# Tuning a minibinder against a winged helix-turn-helix regulator

The target was a winged helix-turn-helix transcriptional regulator from Chryseobacterium: MKSNADNNNRLLISDAPCLDTLKATVRLLSGKWKLQIITFLLEKGRTRFMDIQRGVRGISCKVLSKELQQMEQDCIVVRMESDPKLTIVEYELTEHGCTLKLLLLHITRWGEQHNKIITTTNP

The starting design was a 66-residue minibinder: SSEEEEEELQDFFFEYIAATSTNLSKDKGMSDEEIRKYLEKELEKIEDPLERRVALETLEEFFDED

Computed backbone of the complex, before any changes:
């Protein structure tokens, strides 16, 4: 029943299918590292594994490898093996993954306003 | 310095292990334990003692999470 832009702004969380989709989407992006990796790739573009590891402070190589594999399975990231002899593997966001930019921008703006309210209320 | 050379060698092995692990998981459905054993066997074949030591230590560090 999504026929226009007004319907897109009326998320009915009480509906079980809408809530399930929201929960699945939150779970997809959840965890300590996925948003940091996505944000890094939005900024840097196509990047080598160890450069991502250094850019996402504190992540281990094993965890990064697992997170990238998961995001590849979820069609958020694409893996490119540019030179198998030199073991050069690079990652970038898919077109689908890049659409997360606007979502993350809105989340960030909401969080900035929230922080302003909390700081004013609980100095 | 030799510390910088070992760090660069370790970086190389981290990338190699990550890339190979991903390929083995995707292409052959191997578990982490199967991949670790496969890589241990392959890295033991390295002739240079320094490279072999760094490779095997890097493999242990890569899989020694949690």
């Amino acid at each position: 029943m999504k026929s226009n832009a007004d319907n897109n702004n009326r998320l009915l969380i009480s509906d079980a299918p809408c809530l399930d989709t929201l929960k699945a989407t939150v779970r997809l992006l959840s965890g300590k590292w996925k948003l940091q990796i996505i944000t890094f790739l939005l900024e840097k573009g196509r990047t080598r594994f160890m450069d991502i590891q250094r850019g996402v402070r504190g992540i281990s190589c094993k965890v990064l490898s697992k997170e990238l594999q998961q995001m590849e399975q979820d069609c958020i990231v694409v893996r490119m093996e540019s030179d198998p002899k030199l073991t050069i593997v690079e990652y970038e966001l898919t077109e689908h993954g890049c659409t997360l930019k606007l979502l993350l921008l809105h989340i960030t703006r909401w969080g900035e306003q929230h922080n302003k309210i909390i700081t004013t209320t609980n100095p | 310095s030799s510390e910088e050379e070992e760090e660069e060698l370790q970086d190389f092995f981290f990338e190699y292990i990550a890339a190979t692990s991903t390929n083995l998981s995707k292409d052959k459905g191997m578990s982490d334990e199967e991949i670790r054993k496969y890589l241990e066997k392959e890295l033991e074949k390295i002739e240079d003692p320094l490279e072999r030591r760094v490779a095997l230590e890097t493999l242990e560090e890569f899989f020694d999470e949690d």

The site combined target helices carrying F49, M50, R54, C61, K62, S65, K66 and Q69 with strand residues R79, V89 and Y91 and loop residues R48, L86 and T87. The binder met it mainly through its first helix. All structures and binding effects here were computed, and none were measured.

## The first helix

The first candidate was F12->R, at a binder phenylalanine that only grazed target L86. Of the two designs, the variant was the better predicted binder, and it became the best design so far. R12 made no lasting target contact, so the benefit may have come from replacing an exposed greasy ring with a water-friendly side chain.

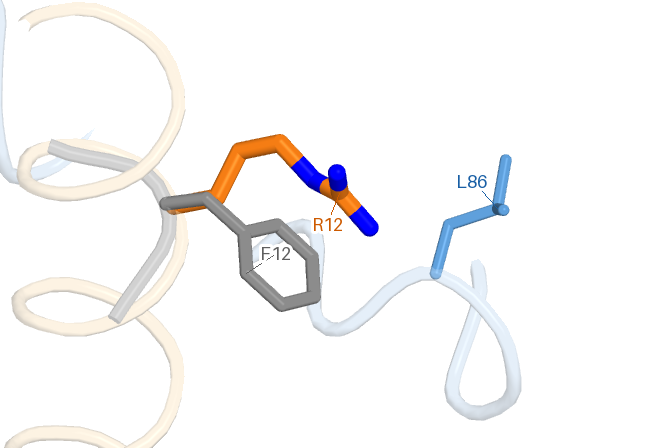
F12->R beside target L86, with the old side chain gray, the new one orange and target residues blue. In every panel, a dashed line is a polar contact in that particular model; a bond that most other predictions lack is treated as absent in the text.

Next came E7->D with A19->T. Binder E7 had no stable partner, while the backbone of A19 hydrogen-bonded to target R79. The pair sharply reduced predicted affinity and was dropped. No reliable bound arrangement emerged, and this candidate could not apportion the blame.

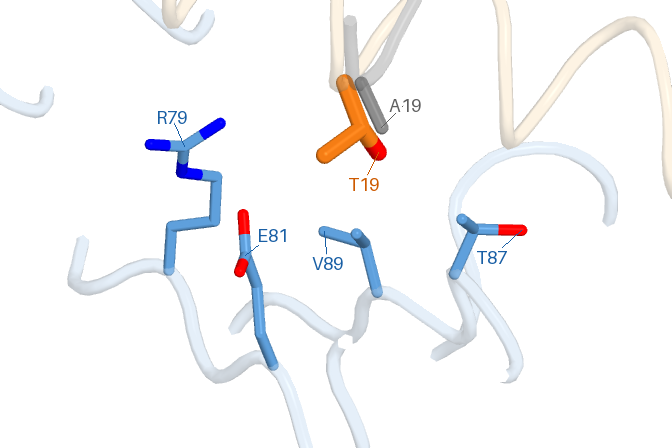
A19->T near target R79, E81, T87 and V89.

F14->Y added a hydroxyl to a binder ring resting against target M50 and C61. In predicted binding, the variant underperformed the best design so far and was set aside. Tyrosine kept both contacts, but binder T22 lost a hydrogen bond to target Q69. This sulfur-containing patch may prefer a wholly nonpolar partner.

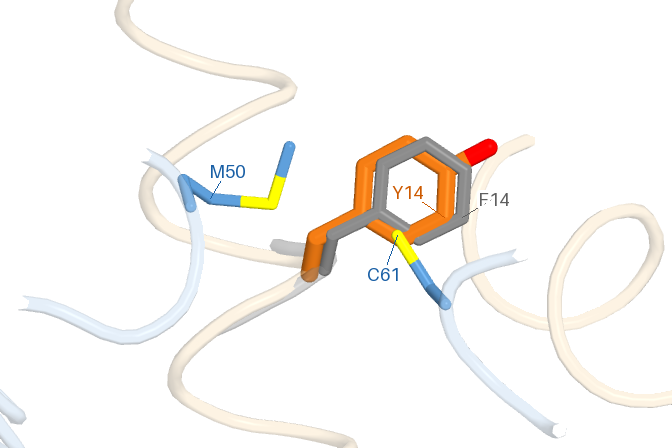
F14->Y against target M50 and C61.

## Contacts around target M50 and C61

E15->A and F62->V came together. Binder E15 formed a salt bridge with target R48 and lay against F49 and M50, while binder F62 covered target C61 and K62. The outcome was a large predicted loss of binding, and neither swap was kept. The complex could not be modelled with confidence, plausibly because both side chains had been cut short.

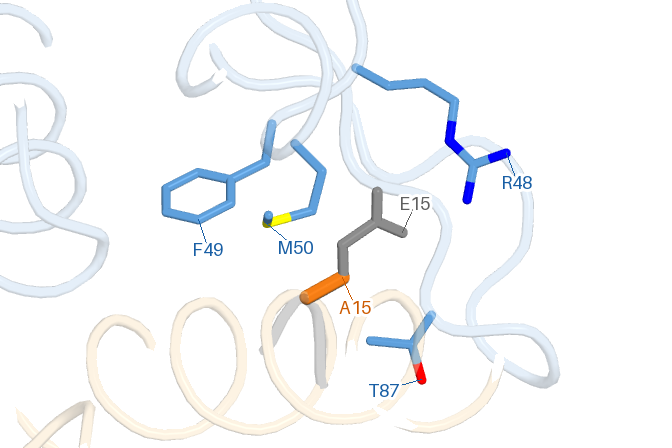
E15->A near target R48, F49, M50 and T87, with the variant laid onto the earlier design's pose.

F62->L changed only that third-helix ring over target C61 and K62. The best design so far remained the better predicted binder by a wide margin. Again there was no dependable placement. Leucine is hydrophobic too, so the position probably needs the breadth of a ring, whether to cover the target or to brace the binder.

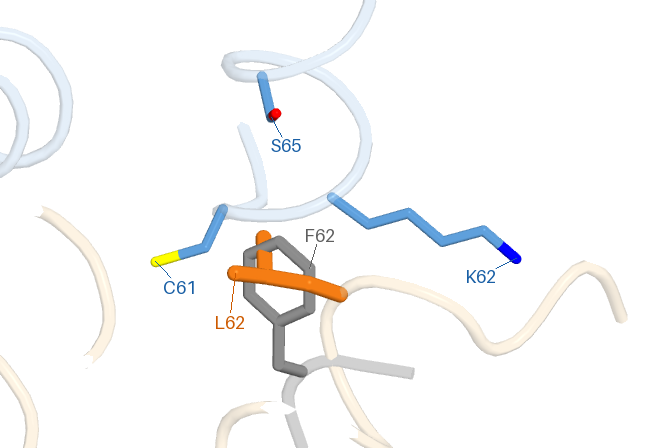
F62->L near target C61, K62 and S65.

D11->K and A18->K put lysines where binder D11 touched target M50 and paired with R54, and where A18 sat against target F49. The swaps greatly reduced computed affinity and were discarded. With no trustworthy structure, the reasons are guesses: K11 could repel the arginine, and K18 could crowd the phenylalanine.

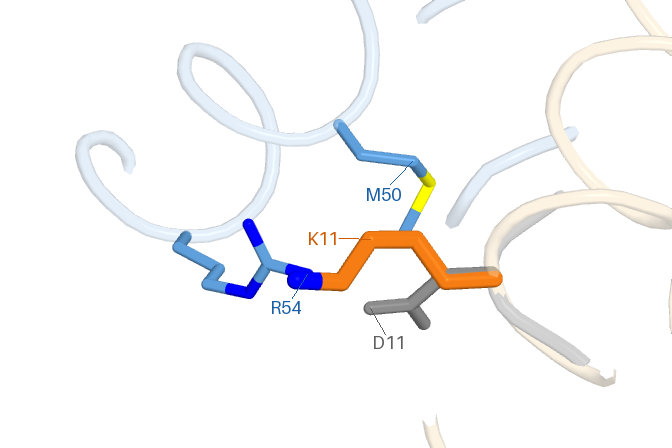
D11->K near target M50 and R54, with the variant laid onto the earlier design's pose.

Y16->Q and E65->W replaced binder residues touching target T87 and S60, respectively. The variant's predicted binding fell short of the best design so far, which stood. Q16 still reached T87, but W65 found no steady partner. Binder F63 picked up target K62, while the bond from binder T22 to target Q69 disappeared. Either swap could have been responsible.

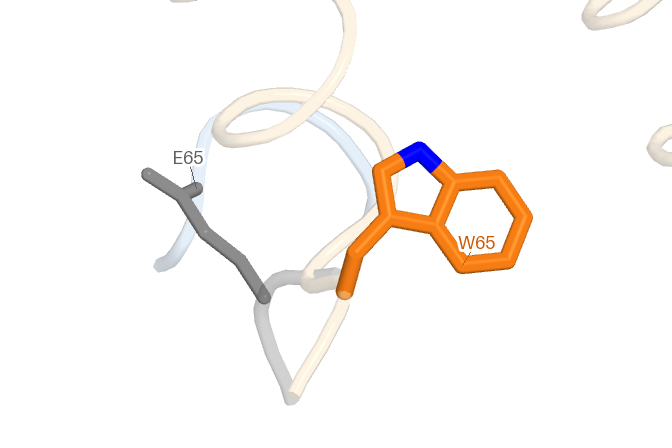
E65->W, with the old binder laid onto the new pose and no target residue close enough to draw.

## The stretch facing target Q69 and R79

A19->T then appeared alone, at the binder alanine whose backbone bonded to target R79. The result was a predicted loss of binding, and the alanine stayed. T19 only brushed target R79 and V89. Despite new contacts from binder E8 and R12, binder T22 lost its bond to target Q69 and its contact with R79, and binder K26 lost its salt bridge to target E72. The branched threonine apparently fitted this arrangement poorly. The setback was smaller than with E7->D present, suggesting that swap had added to the earlier damage.

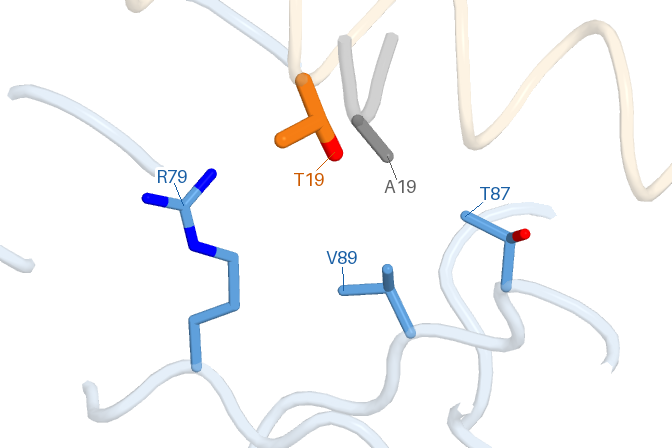
A19->T near target R79, T87 and V89.

The following candidate combined A19->T with T22->V. Besides A19's backbone bond, this involved binder T22, which hydrogen-bonded to target Q69 and leaned on Q69 and R79. The variant was by far the better predicted binder, and both swaps were carried forward.

The binder shifted on the target. V22 settled against target S65, K66 and Q69, while T19 made only light contacts. Binder E15 traded its salt bridge with target R48 for one with R79 and reached V89, and binder E8 took over R48. Since A19->T alone had hurt, T22->V made the difference in this background, though it was never tried by itself. Exchanging a hydroxyl for a methyl probably let it nestle against the carbon portions of those target side chains.

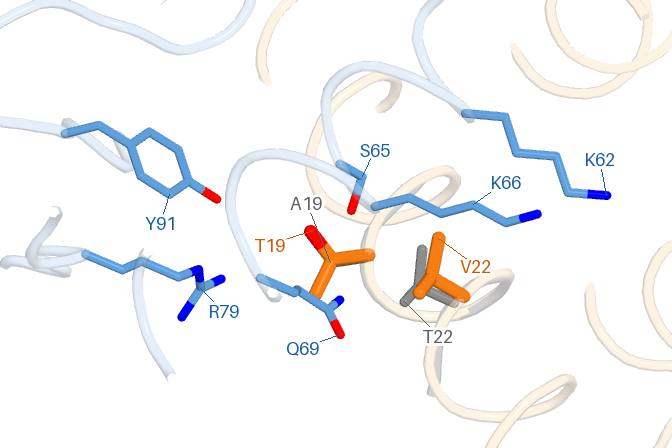
T22->V and A19->T near target S65, K66, Q69 and R79, with the old binder laid onto the new pose.

## The central patch and its charged rim

F14->H revisited the binder ring on target M50 and C61. It lowered predicted affinity and was not kept. Histidine held both contacts, and binder R12 gained a hydrogen bond to the backbone of target L86. As with tyrosine, a more polar ring seemed a poorer match for the patch.

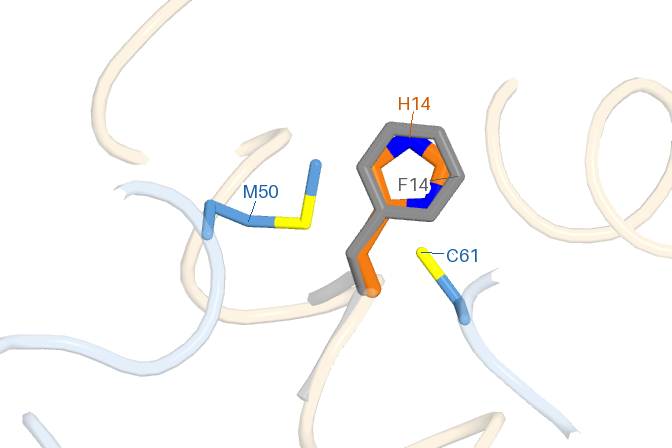
F14->H against target M50 and C61.

S25->E and E65->Q altered a binder serine with no regular partner and a binder glutamate that skimmed target S60 and C61. In predicted binding, the variant outperformed the best design so far and replaced it. E25 formed a salt bridge with target K62, while Q65 stayed marginal, near C61. The new charge pair is an appealing explanation, but the swaps were not separated.

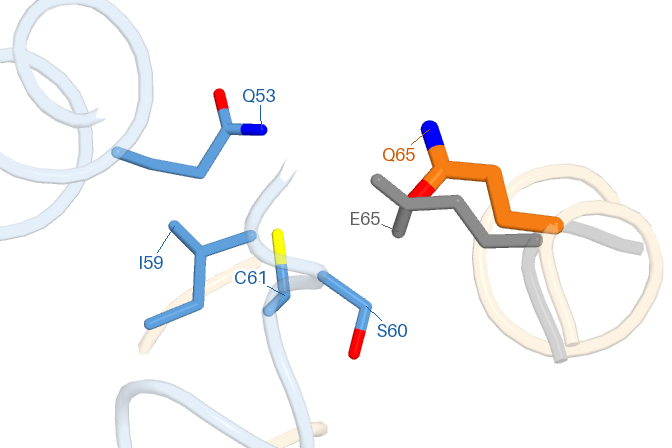
E65->Q near target Q53, I59, S60 and C61.

E8->D and R12->P followed. Binder E8 paired with target R48, and R12 now lay along target L86 and T87, bonding to the backbone of L86. The outcome was weaker predicted binding, so both were dropped. D8 lost the salt bridge, perhaps for lack of reach, and P12 only grazed T87. Proline may also have disturbed the helix.

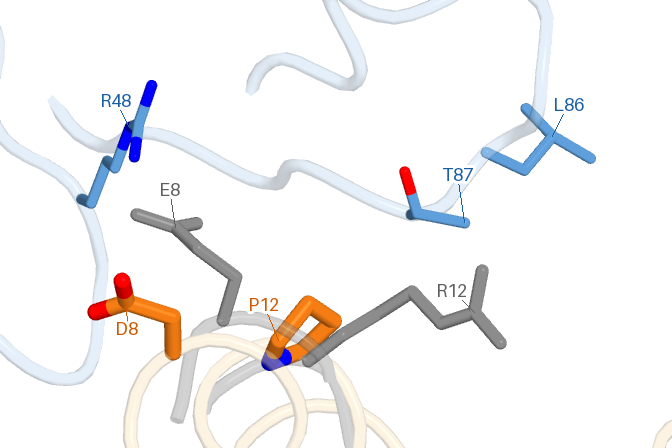
R12->P and E8->D near target R48, L86 and T87.

D11->N with F14->T changed binder D11, which touched target M50 and paired with R54 while sitting near the like-charged D51, and F14, still on target M50 and C61. The best design so far kept its place as the better predicted binder. N11 touched target R48 and M50 without a salt bridge, and T14 touched F49, M50 and C61. Losing the charge pair, the large nonpolar ring or both could explain the decline.

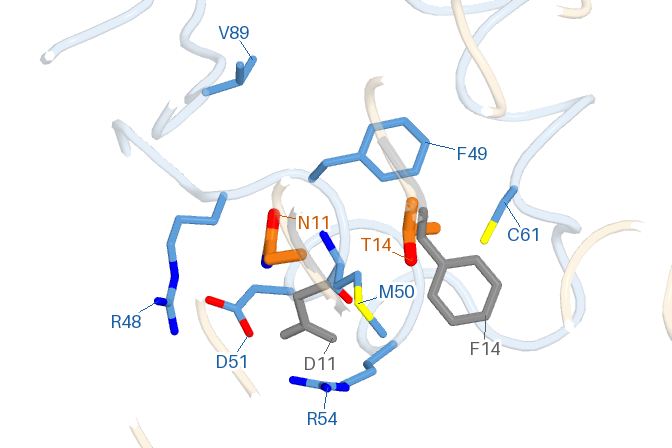
D11->N and F14->T near target R48, F49, M50, R54 and C61.

## Target R79, Y91 and their neighbors

E15->D was paired with K26->H. Binder E15 lay against target F49 and V89, formed a salt bridge with R79 and hydrogen-bonded to Y91, while binder K26 bonded to target Q69. The swaps cut predicted affinity steeply and were left behind. D15 retained those interactions, whereas H26 lost its partner. The contacts alone hardly explain so large a drop.

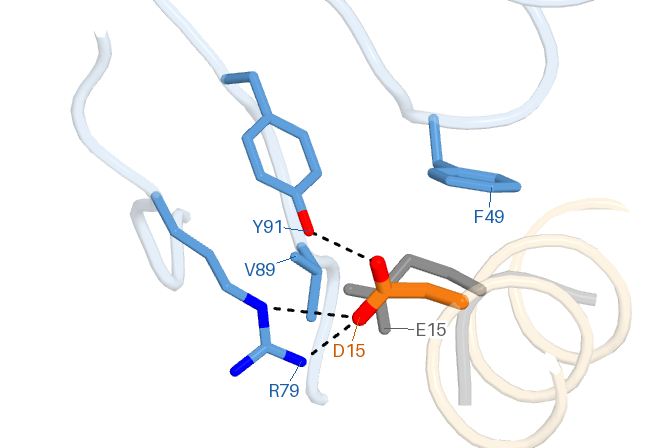
E15->D among target F49, R79, V89 and Y91.

E15->R reversed the charge of that same well-connected glutamate. The variant's predicted binding trailed the best design so far, and E15 stayed. R15 touched target F49, V89 and Y91, but put a positive charge beside R79, a likely source of repulsion. Binder D11 also gave up its salt bridge to target R54, bonding instead to the backbone of F49 and M50.

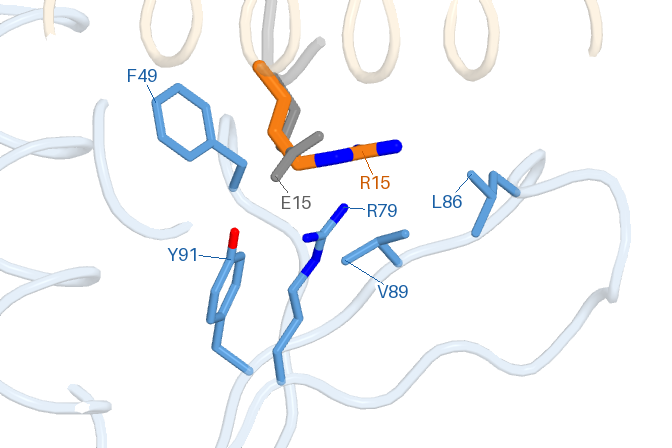
E15->R near target F49, R79, V89 and Y91.

R12->L and T19->Y replaced the binder arginine along target L86 and T87 and the threonine that by now hydrogen-bonded to target S65. The outcome was no real change in predicted binding, and the swaps were not adopted. L12 touched target I88, while Y19 lay against target Q69 and R79 and made backbone hydrogen bonds with S65 and Q69. Binder N23 lost its bond to Q69. Gains and losses may have cancelled.

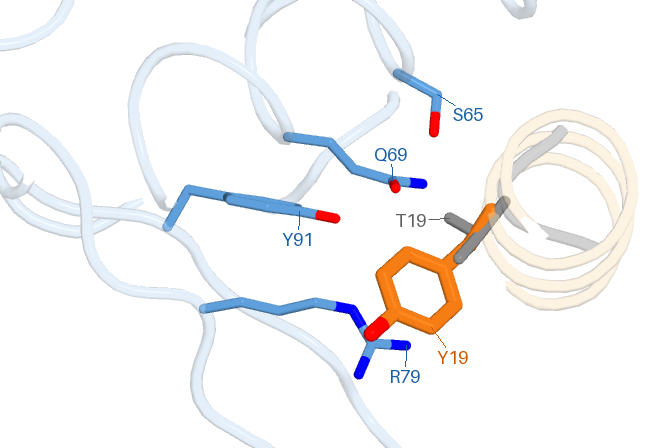
T19->Y near target S65, Q69, R79 and Y91.

## What this target wants

The best design overall carried F12->R, A19->T, T22->V, S25->E and E65->Q. It had a confidently modelled interface and was predicted to bind far better than the start.

Its sequence was: SSEEEEEELQDRFFEYIATTSVNLEKDKGMSDEEIRKYLEKELEKIEDPLERRVALETLEEFFDQD

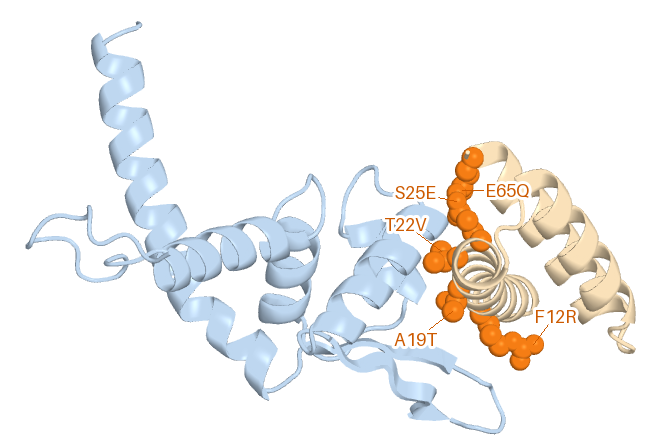
The final complex, with the target pale blue, the binder pale orange and side chains that differ from the start as orange spheres.

The predictions favor a nonpolar center: phenylalanine at binder position 14 against target M50 and C61, another at binder position 62 over target C61 and K62, and valine at 22 against target S65, K66 and Q69, accompanied by threonine at 19. Small binder A18 fitted against target F49 and C61.

Around that center, they favor acids facing the target's positive charges: binder E15 at R79, E7 and D11 at R54, E8 at R48, and E25 and D32 at K62. Binder R12 bonded to the target loop at L86, and binder N23 and K26 to target Q69. Evidence for most of these individual positions came from paired swaps or modelled contacts alone.

The predictions argue against more polar residues at binder position 14, smaller aliphatic ones at 62, a positive charge at 15, and threonine at 19 while 22 is still threonine.